Designing a minibinder against human ABHD14B

This site on the human putative protein-lysine deacylase ABHD14B mixes nonpolar side chains, charges of both signs and exposed backbone, much of it in loops. A binder has to cover the greasy patches while leaving the polar groups between them with a partner or with access to water.

The target sequence is: AASVEQREGTIQVQGQALFFREALPGSGQARFSVLLLHGIRFSSETWQNLGTLHRLAQAGYRAVAIDLPGLGHSKEAAAPAPIGELAPGSFLAAVVDALELGPPVVISPSLSGMYSLPFLTAPGSQLPGFVPVAPICTDKINAANYASVKTPALIVYGDQDPMGQTSFEHLKQLPNHRVLIMKGAGHPCYLDKPEEWHTGLLDFLQGLQ

The starting minibinder, 88 residues long, is: VTDEDVERVLAENQRLLERVAREAIRASGTAAEAKAEVRRAHNEEVREVMAKWLQEDDPDSINRFHFLIYQMIKNRDAMNALIDRVFQ

This is the structural model for those sequences.
């Protein structure tokens, strides 16, 4: 298998330093970028330790995980909104610009719904894919905004996670979606069932344009 | 985090936010001012829950921690909705 190049660094986003980790195909050529977010108890390190960054790079994607403001190695960065309120969609747009990602697939578990949902539903937003994992704030996006999204989505949750079912009831309004329900998995379902997570994620990505 | 912890903390959180909302309504000229007081109290409660249980790694504690945080957000949202109705 081709080598995978990994690095860490910081970017400036709206005057705040955010930490990131990335993995690239050794060739330097990537089909598209995948931006990985995280939940309140986790960080970009979660994706590194789970092997998701490495697997994405081996499969030909540029995988970039950031630490969200106030968390992980981004503890000095001020969050653009309190937990549970939608951040401006411009926040992730600025992240994407600073990392020169192009339009990415966004992986968005739990807490990170406050960032990803306003980014996904912003006027003119066209992402190649969206992978929500039991995210918060799904009730704060109205039905017309969900209906307007053309982005393909893979809605992921564990069947033992009550937050997963709640978020699904809102997210199923996305016109172009598939569902991956992991039997026996809780809230961080990708940690509980890592092989199902990686298999389902890579299958979804392979099917995108 | 145990089921008993979740039940106890949610009941206390709901009572606290209701008290803060009632007091803020009486003391404030605008919905925005009153909601700022509820936001302050909510954020403090979240910080306390994080300080207490963020480090627990067993699966049941992780699930209960996330459920707890989510329900606390819903409690805050309920108080914001009440405040909006009062000041409409």
């Amino acid at each position: 298998a081709a080598s995978v190049e990994q690095r860490e660094g910081t970017i400036q986003v709206q005057g705040q330093a955010l930490f990131f980790r990335e993995a690239l195909p050794g060739s330097g050529q990537a089909r598209f970028s995948v931006l990985l977010l995280h939940g309140i108890r986790f960080s970009s390190e979660t994706w590194q330790n789970l092997g998701t960054l490495h697997r994405l790079a081996q499969a030909g994607y540029r995988a970039v995980a950031i630490d969200l403001p106030g968390l992980g190695h981004s503890k000095e960065a001020a969050a653009p909104a309190p937990i549970g309120e939608l951040a401006p969609g411009s926040f992730l747009a600025a992240v994407v610009d600073a990392l020169e990602l192009g339009p990415p697939v966004v992986i968005s578990p739990s807490l990170s719904g406050m960032y990803s949902l306003p980014f996904l539903t912003a006027p003119g937003s066209q992402l190649p894919g969206f992978v929500p994992v039991a995210p918060i704030c799904t009730d704060k996006i109205n039905a017309a905004n969900y209906a307007s999204v053309k982005t393909p989505a893979l809605i992921v949750y564990g069947d033992q996670d009550p937050m997963g079912q709640t978020s699904f009831e809102h997210l199923k309004q996305l016109p172009n979606h598939r569902v991956l329900i992991m039997k026996g998995a809780g809230h961080p379902c990708y940690l509980d069932k890592p092989e199902e997570w990686h298999t389902g994620l890579l299958d979804f990505l392979q099917g995108l344009q | 985090v145990t089921d008993e912890d979740v039940e106890r903390v949610l009941a206390e959180n709901q009572r606290l936010l209701e008290r803060v909302a009632r007091e803020a309504i009486r003391a404030s000229g605008t919905a925005a001012e009153a909601k700022a007081e509820v936001r302050r109290a909510h954020n403090e409660e979240v910080r306390e829950v994080m300080a207490k249980w963020l480090q627990e790694d067993d699966p049941d504690s992780i699930n209960r921690f996330h459920f707890l945080i989510y329900q606390m957000i819903k409690n805050r949202d309920a108080m914001n909705a009440l405040i909006d109705r009062v000041f409409q």

The binder approaches with helix 2, helix 3 and the loop joining them. From helix 2, its Arg39 pairs with target Glu85 and its Met50 rests on target Ile40. The loop gathers around target Arg41. Along helix 3, binder Ile62, Phe65 and His66 cover the target's Ile40, Arg41, His187 and Pro188, while binder Tyr70 meets target Met163.

All structures and binding outcomes here are computed predictions, not measurements. Each design is made from, and compared with, the best one so far, called the reference.

Design 1. With L54D, Q55E and H66Q, predicted affinity increases. In the binder's loop, Asp54 only grazes target Arg41, which Leu54 holds through packing and a backbone hydrogen bond, and Glu55 has no lasting partner. On helix 3, Gln66 trades packing on target Arg41 for Ile40 and adds a hydrogen bond to target His187. Contacts are both gained and lost, and no single mutation can take the credit. All three enter the reference.

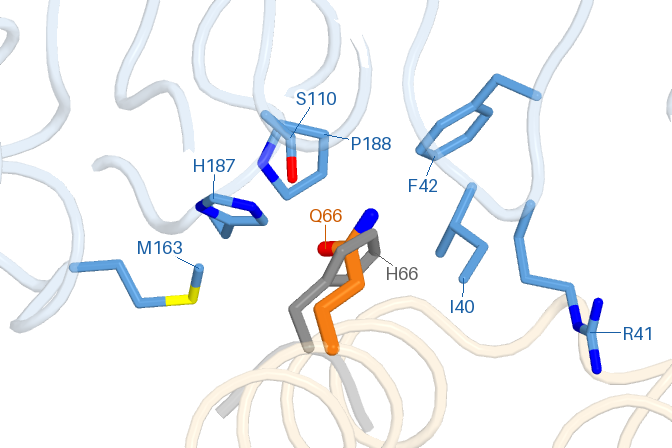
H66Q near target Ile40, Arg41 and His187, with the old side chain gray, the new one orange and target residues blue. Here and below, any dashes link polar atoms that lie close in one sampled model; the discussion ignores those that don't recur across predictions.

Design 2. The combination F67W, R76Q and V86A outperforms the reference in silico and is carried forward. On helix 3, Trp67 reaches target Pro162 and Met163, where phenylalanine makes no stable contact. Gln76 gives up arginine's salt bridge to target Glu85 and hydrogen bond to the Gly84 backbone, but also removes a positive charge near target Lys140. Binder position 86 stays off the interface. Added nonpolar cover and reduced repulsion may both contribute.

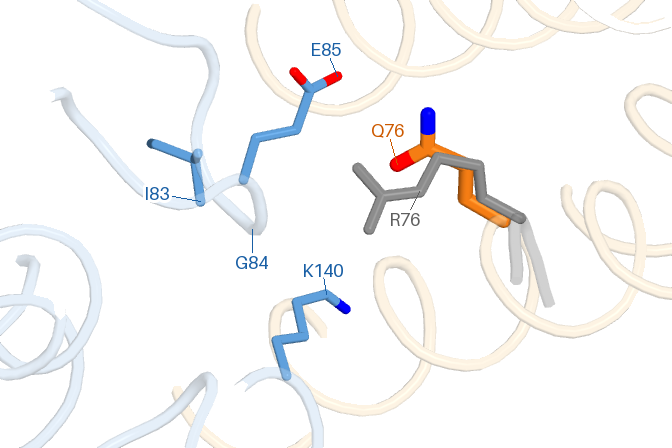
R76Q beside target Gly84, Glu85 and Lys140.

Design 3. R39M, E56Y and Q66M together leave predicted affinity about level, so the reference stands. Binder Met39 replaces the salt bridge to target Glu85 with packing. Binder Tyr56 keeps the hydrogen bond to target Arg41, which comes from the main chain and needs no particular side chain. Binder Met66 loses a hydrogen bond to the target's Ile40 backbone but reaches Met163. New packing may offset the lost polar contacts.

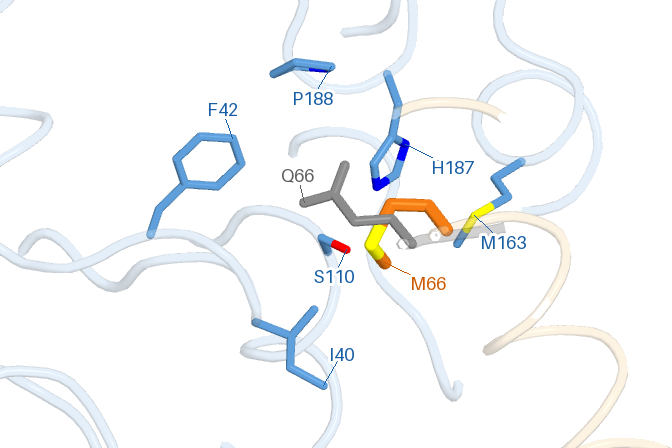
Q66M among target Ile40, Met163 and His187.

Design 4. D84E is predicted to be tolerated, without benefit, and is not kept. This helix 3 position has no persistent contact with the target as either acid, so lengthening it by one methylene plausibly matters little.

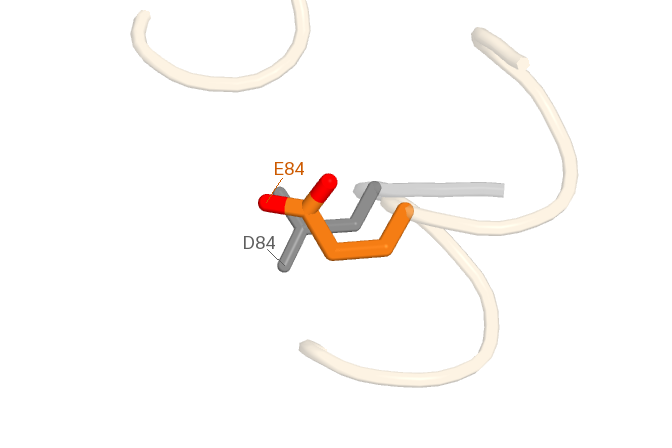
D84E on the binder, with no target residue near enough to draw.

Design 5. Q66H, a return to the starting residue, gives a better predicted binder and becomes part of the reference. Glutamine contacts target Ile40 and His187, whereas histidine lies against target Arg41, Phe42 and His187. Nearby, binder Ile62 regains target Pro188, and binder Asn63 its hydrogen bond to the His187 backbone. A flat ring may fit between these target loops better than a flexible amide. The result also suggests that design 1 gains despite H66Q.

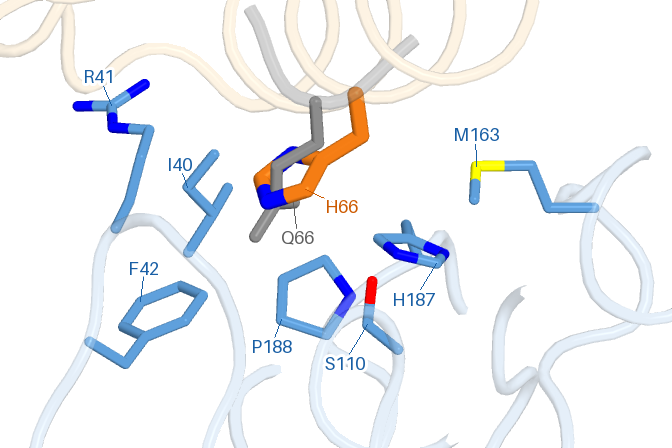
Q66H with target Arg41, Phe42, His187 and Pro188.

Design 6. H66A, W67F and N80L perform on a par with the reference in silico and are set aside. Binder Ala66 retains only target His187, binder Phe67 just brushes target Met163, and binder position 80 remains at the fringe of target Glu85. Trimming two rings costs surprisingly little. Fresh packing of binder Val46 on target Ile83 and binder Ile69 on target Ile40 may compensate.

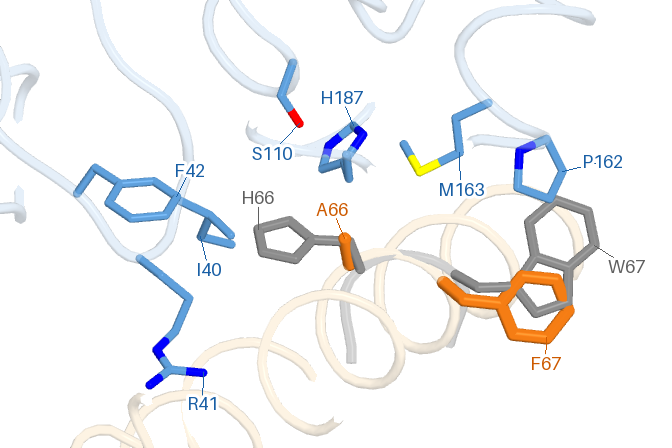
H66A and W67F near target Phe42, Pro162, Met163 and His187.

Design 7. T30S, H42K and H66E are predicted to be tolerated as a group, leaving the reference unchanged. Binder position 30 lies in a loop off the interface, and Lys42 on helix 2 preserves histidine's hydrogen bond to the target's Ile83 backbone. Binder Glu66 leaves target Arg41 and Phe42 for Ile40 and hydrogen-bonds to target His187. The loop loses backbone bonds to target Arg41 while helix 2 gains contacts, possibly an even exchange.

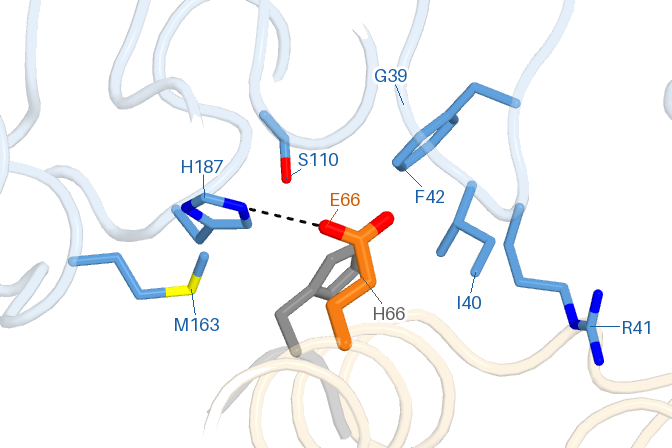
H66E alongside target Ile40, Arg41 and His187.

Design 8. P59K makes no clear difference to predicted affinity and is not retained. Early in helix 3, lysine forms a salt bridge with target Asp192, where proline has no partner. However, binder Trp67 loses target Pro162 and Met163, and binder His42 loses its bond to target Ile83. These losses may cancel the gain, and exposed ion pairs often add little because water competes for both charges.

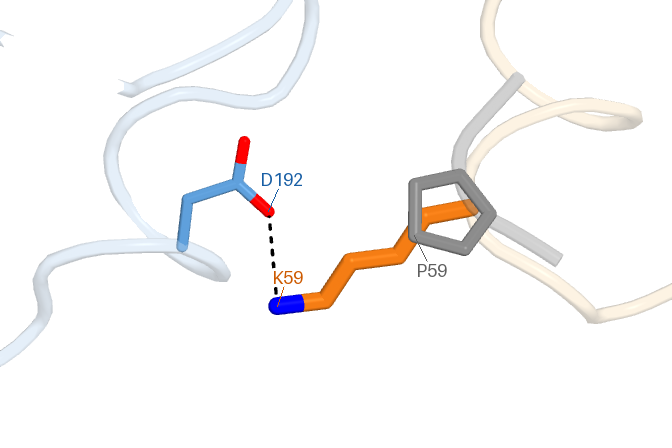
P59K next to target Asp192.

Design 9. D54G, H66A and F87Y yield a comparable predicted binder, and none is adopted. Binder Gly54 still offers its backbone to target Arg41, and binder position 87 stays out of contact. Binder Ala66 again keeps target His187 while losing Arg41 and Phe42. Alanine's tolerance in two different combinations suggests that the histidine ring is not indispensable.

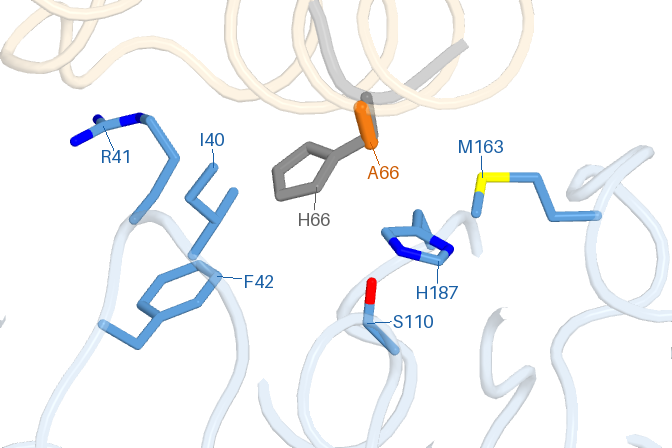
H66A facing target Arg41, Phe42 and His187.

Design 10. With M50F, predicted affinity probably decreases, so methionine stays. On helix 2, Met50 sits against target Ile40, while phenylalanine contacts target Leu71 instead. The rigid ring may be unable to follow the surface that a flexible methionine fits, though the outcome itself is uncertain.

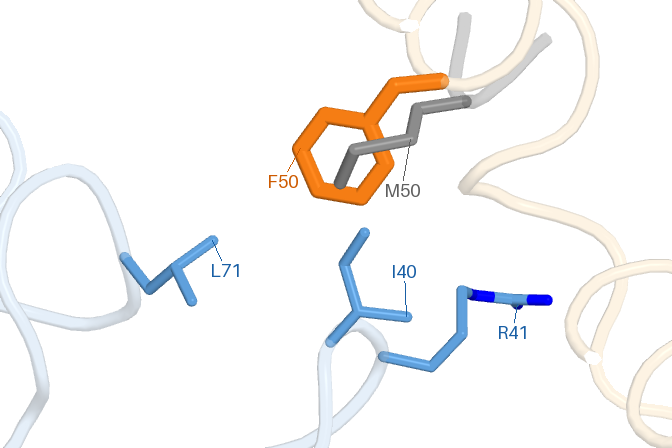
M50F with target Ile40, Arg41 and Leu71.

Design 11. F65W underperforms in silico and is dropped. Phe65 on helix 3 lies against target Arg41, but tryptophan finds no stable contact. Binder Asp54 and Glu56 also lose their backbone bonds to that arginine, although binder Trp53 gains packing on it. The larger indole seems to fit poorly and to disturb the neighboring loop, so aromatic character alone appears insufficient here.

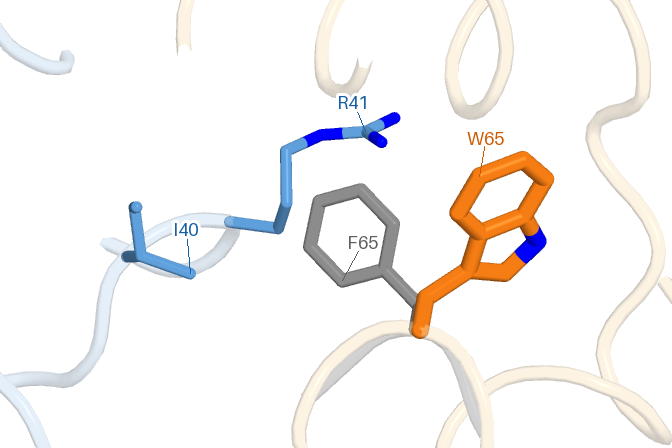
F65W beside target Ile40 and Arg41.

Design 12. H66D is predicted to be severely damaging, and the reference keeps histidine. Binder Asp66 hydrogen-bonds to target His187 but no longer covers target Arg41 or Phe42, and the loop's backbone bonds to Arg41 shift from binder positions 54 and 56 to 53 and 55. Since alanine loses the same packing without evident cost in its combinations, the likelier cause is the price of stripping water from a short, charged side chain.

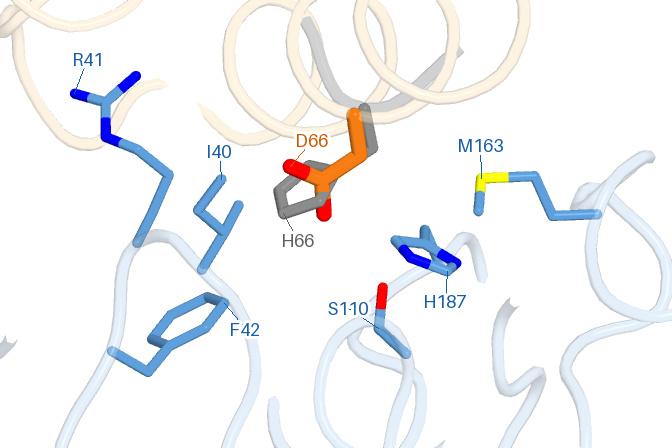
H66D among target Arg41, Phe42, Ser110 and His187.

Design 13. After N43T, I62T and Q71V, predicted affinity is much the same, and the reference holds. Binder position 43 remains marginal near target Pro82, and binder position 71 has no regular partner. Binder Thr62 loses isoleucine's close contact with target Pro188. Binder His66 and Ile69 settle onto target Ile40, but the separate effects of the mutations cannot be read from this combination.

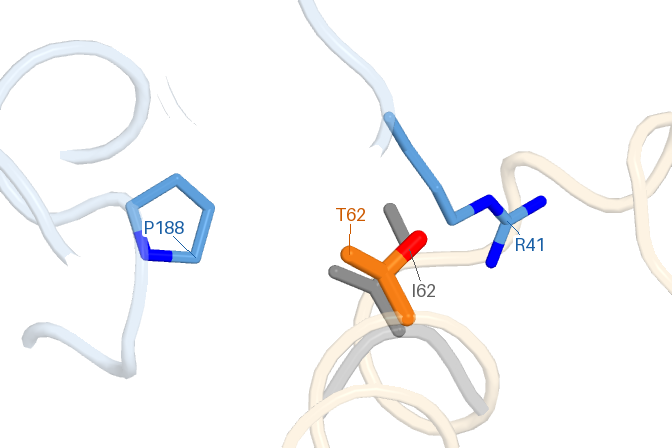
I62T near target Arg41 and Pro188.

Design 14. I62T alone makes a poorer predicted binder and is not kept. The smaller, more polar threonine on helix 3 only skims target Pro188, suggesting that isoleucine's nonpolar contact with the proline ring is useful. The surrounding contacts shift as in design 13, so they do not explain why the mutation is tolerated there.

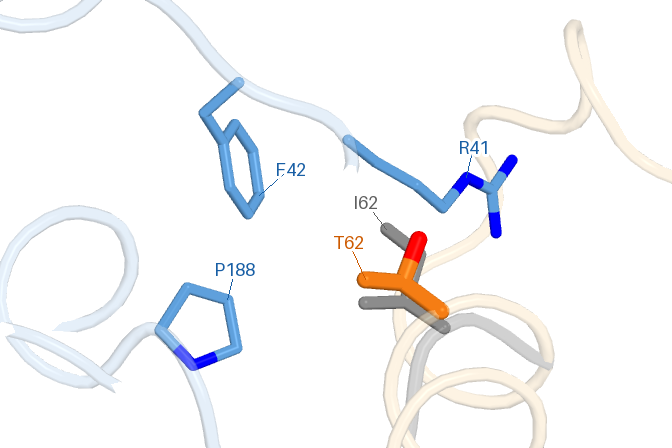
I62T with target Arg41, Phe42 and Pro188.

Design 15. With F65E, Y70L and K74V, predicted affinity decreases sharply, and all three are discarded. In the reference, these helix 3 positions respectively pack against target Arg41, cover target Met163 and form a salt bridge with target Asp139. The mutant cannot be placed reliably on the target, so its contacts are unknown. Removing supports along the helix all at once may undo the binding mode, but no one mutation can be blamed.

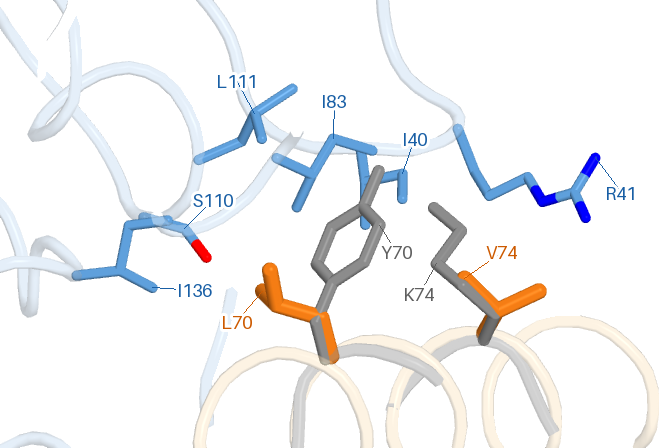
Y70L and K74V, with the old binder laid onto the new pose, near target Ile83, Ser110, Leu111 and Ile136.

Design 16. N43S is predicted to be neutral and is not carried forward. On helix 2, asparagine only lightly touches target Pro82 and Ile83, and serine just reaches Pro82. Together with the threonine in design 13, this suggests a peripheral position that accepts small polar residues.

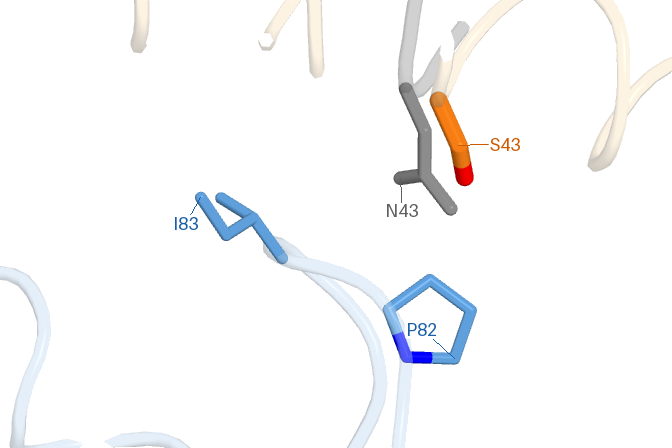
N43S beside target Pro82 and Ile83.

Design 17. On its own, H66E underperforms the reference in silico, so histidine remains. Binder Glu66 contacts target Ile40, Phe42 and His187, hydrogen-bonding to the last, but leaves target Arg41, as do the backbone bonds from binder Asp54 and Glu56. Partial burial of an acid may again be costly, with glutamate's longer reach making it milder than aspartate. The accompanying mutations in design 7 may mask that cost.

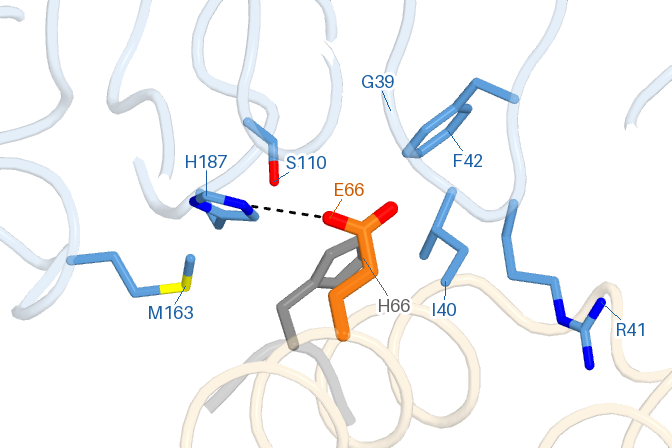
H66E among target Ile40, Arg41, Phe42 and His187.

Design 18. V46Y is predicted to be advantageous and joins the reference. From helix 2, valine scarcely reaches target Ile40 and Ile83, whereas tyrosine packs against Ile83. The larger side chain probably fills a gap over this nonpolar residue, outweighing the loss of binder His42's hydrogen bond to the Ile83 backbone.

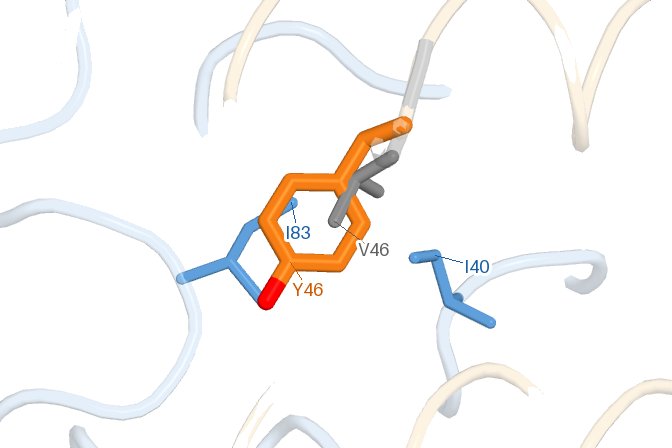
V46Y with target Ile40 and Ile83.

Design 18 is the best of the series and a far better predicted binder than the start, with a confidently modeled interface. It carries V46Y, L54D, Q55E, F67W, R76Q and V86A, while position 66 is back at histidine.

Its sequence is: VTDEDVERVLAENQRLLERVAREAIRASGTAAEAKAEVRRAHNEEYREVMAKWDEEDDPDSINRFHWLIYQMIKNQDAMNALIDRAFQ

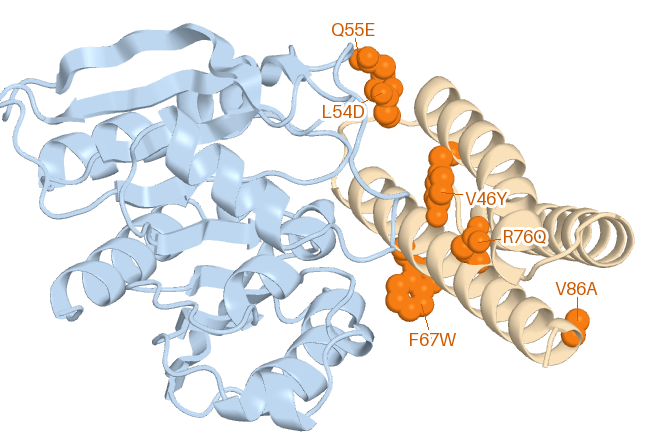
The whole final complex, with the target pale blue, the binder pale orange and side chains that differ from the start as orange spheres.

The predictions favor a binder that fits closely around the target's Ile40, Arg41, Phe42, His187 and Pro188. On the binder, this means a nonpolar isoleucine at 62, phenylalanine rather than tryptophan at 65, and probably a flexible methionine at 50. Histidine is the best supported choice at 66, although alanine is tolerated in combinations. The binder's loop holds target Arg41 through the backbone at 54 and 56, where side chains can vary, and through a salt bridge from Asp57. Binder Asn63 adds a hydrogen bond to the target's His187 backbone.

Farther along the site, the models favor aromatic cover of nonpolar patches, with binder Tyr46 on target Ile83, and binder Trp67 and Tyr70 over target Pro162 and Met163. Of these, only Tyr46 has its benefit isolated by a single mutation. Binder Ile73 adds packing on target Ile83 and Gly84. Binder Arg39, Lys74 and Asp77 pair with target Glu85, Asp139 and Lys140 respectively, though an extra salt bridge from position 59 brings no predicted gain.

The predictions argue against an acid at binder position 66, especially aspartate, even with a target arginine close by. They also disfavor extra bulk at 65, threonine alone at 62, probably phenylalanine at 50, and the combined loss of binder Phe65, Tyr70 and Lys74.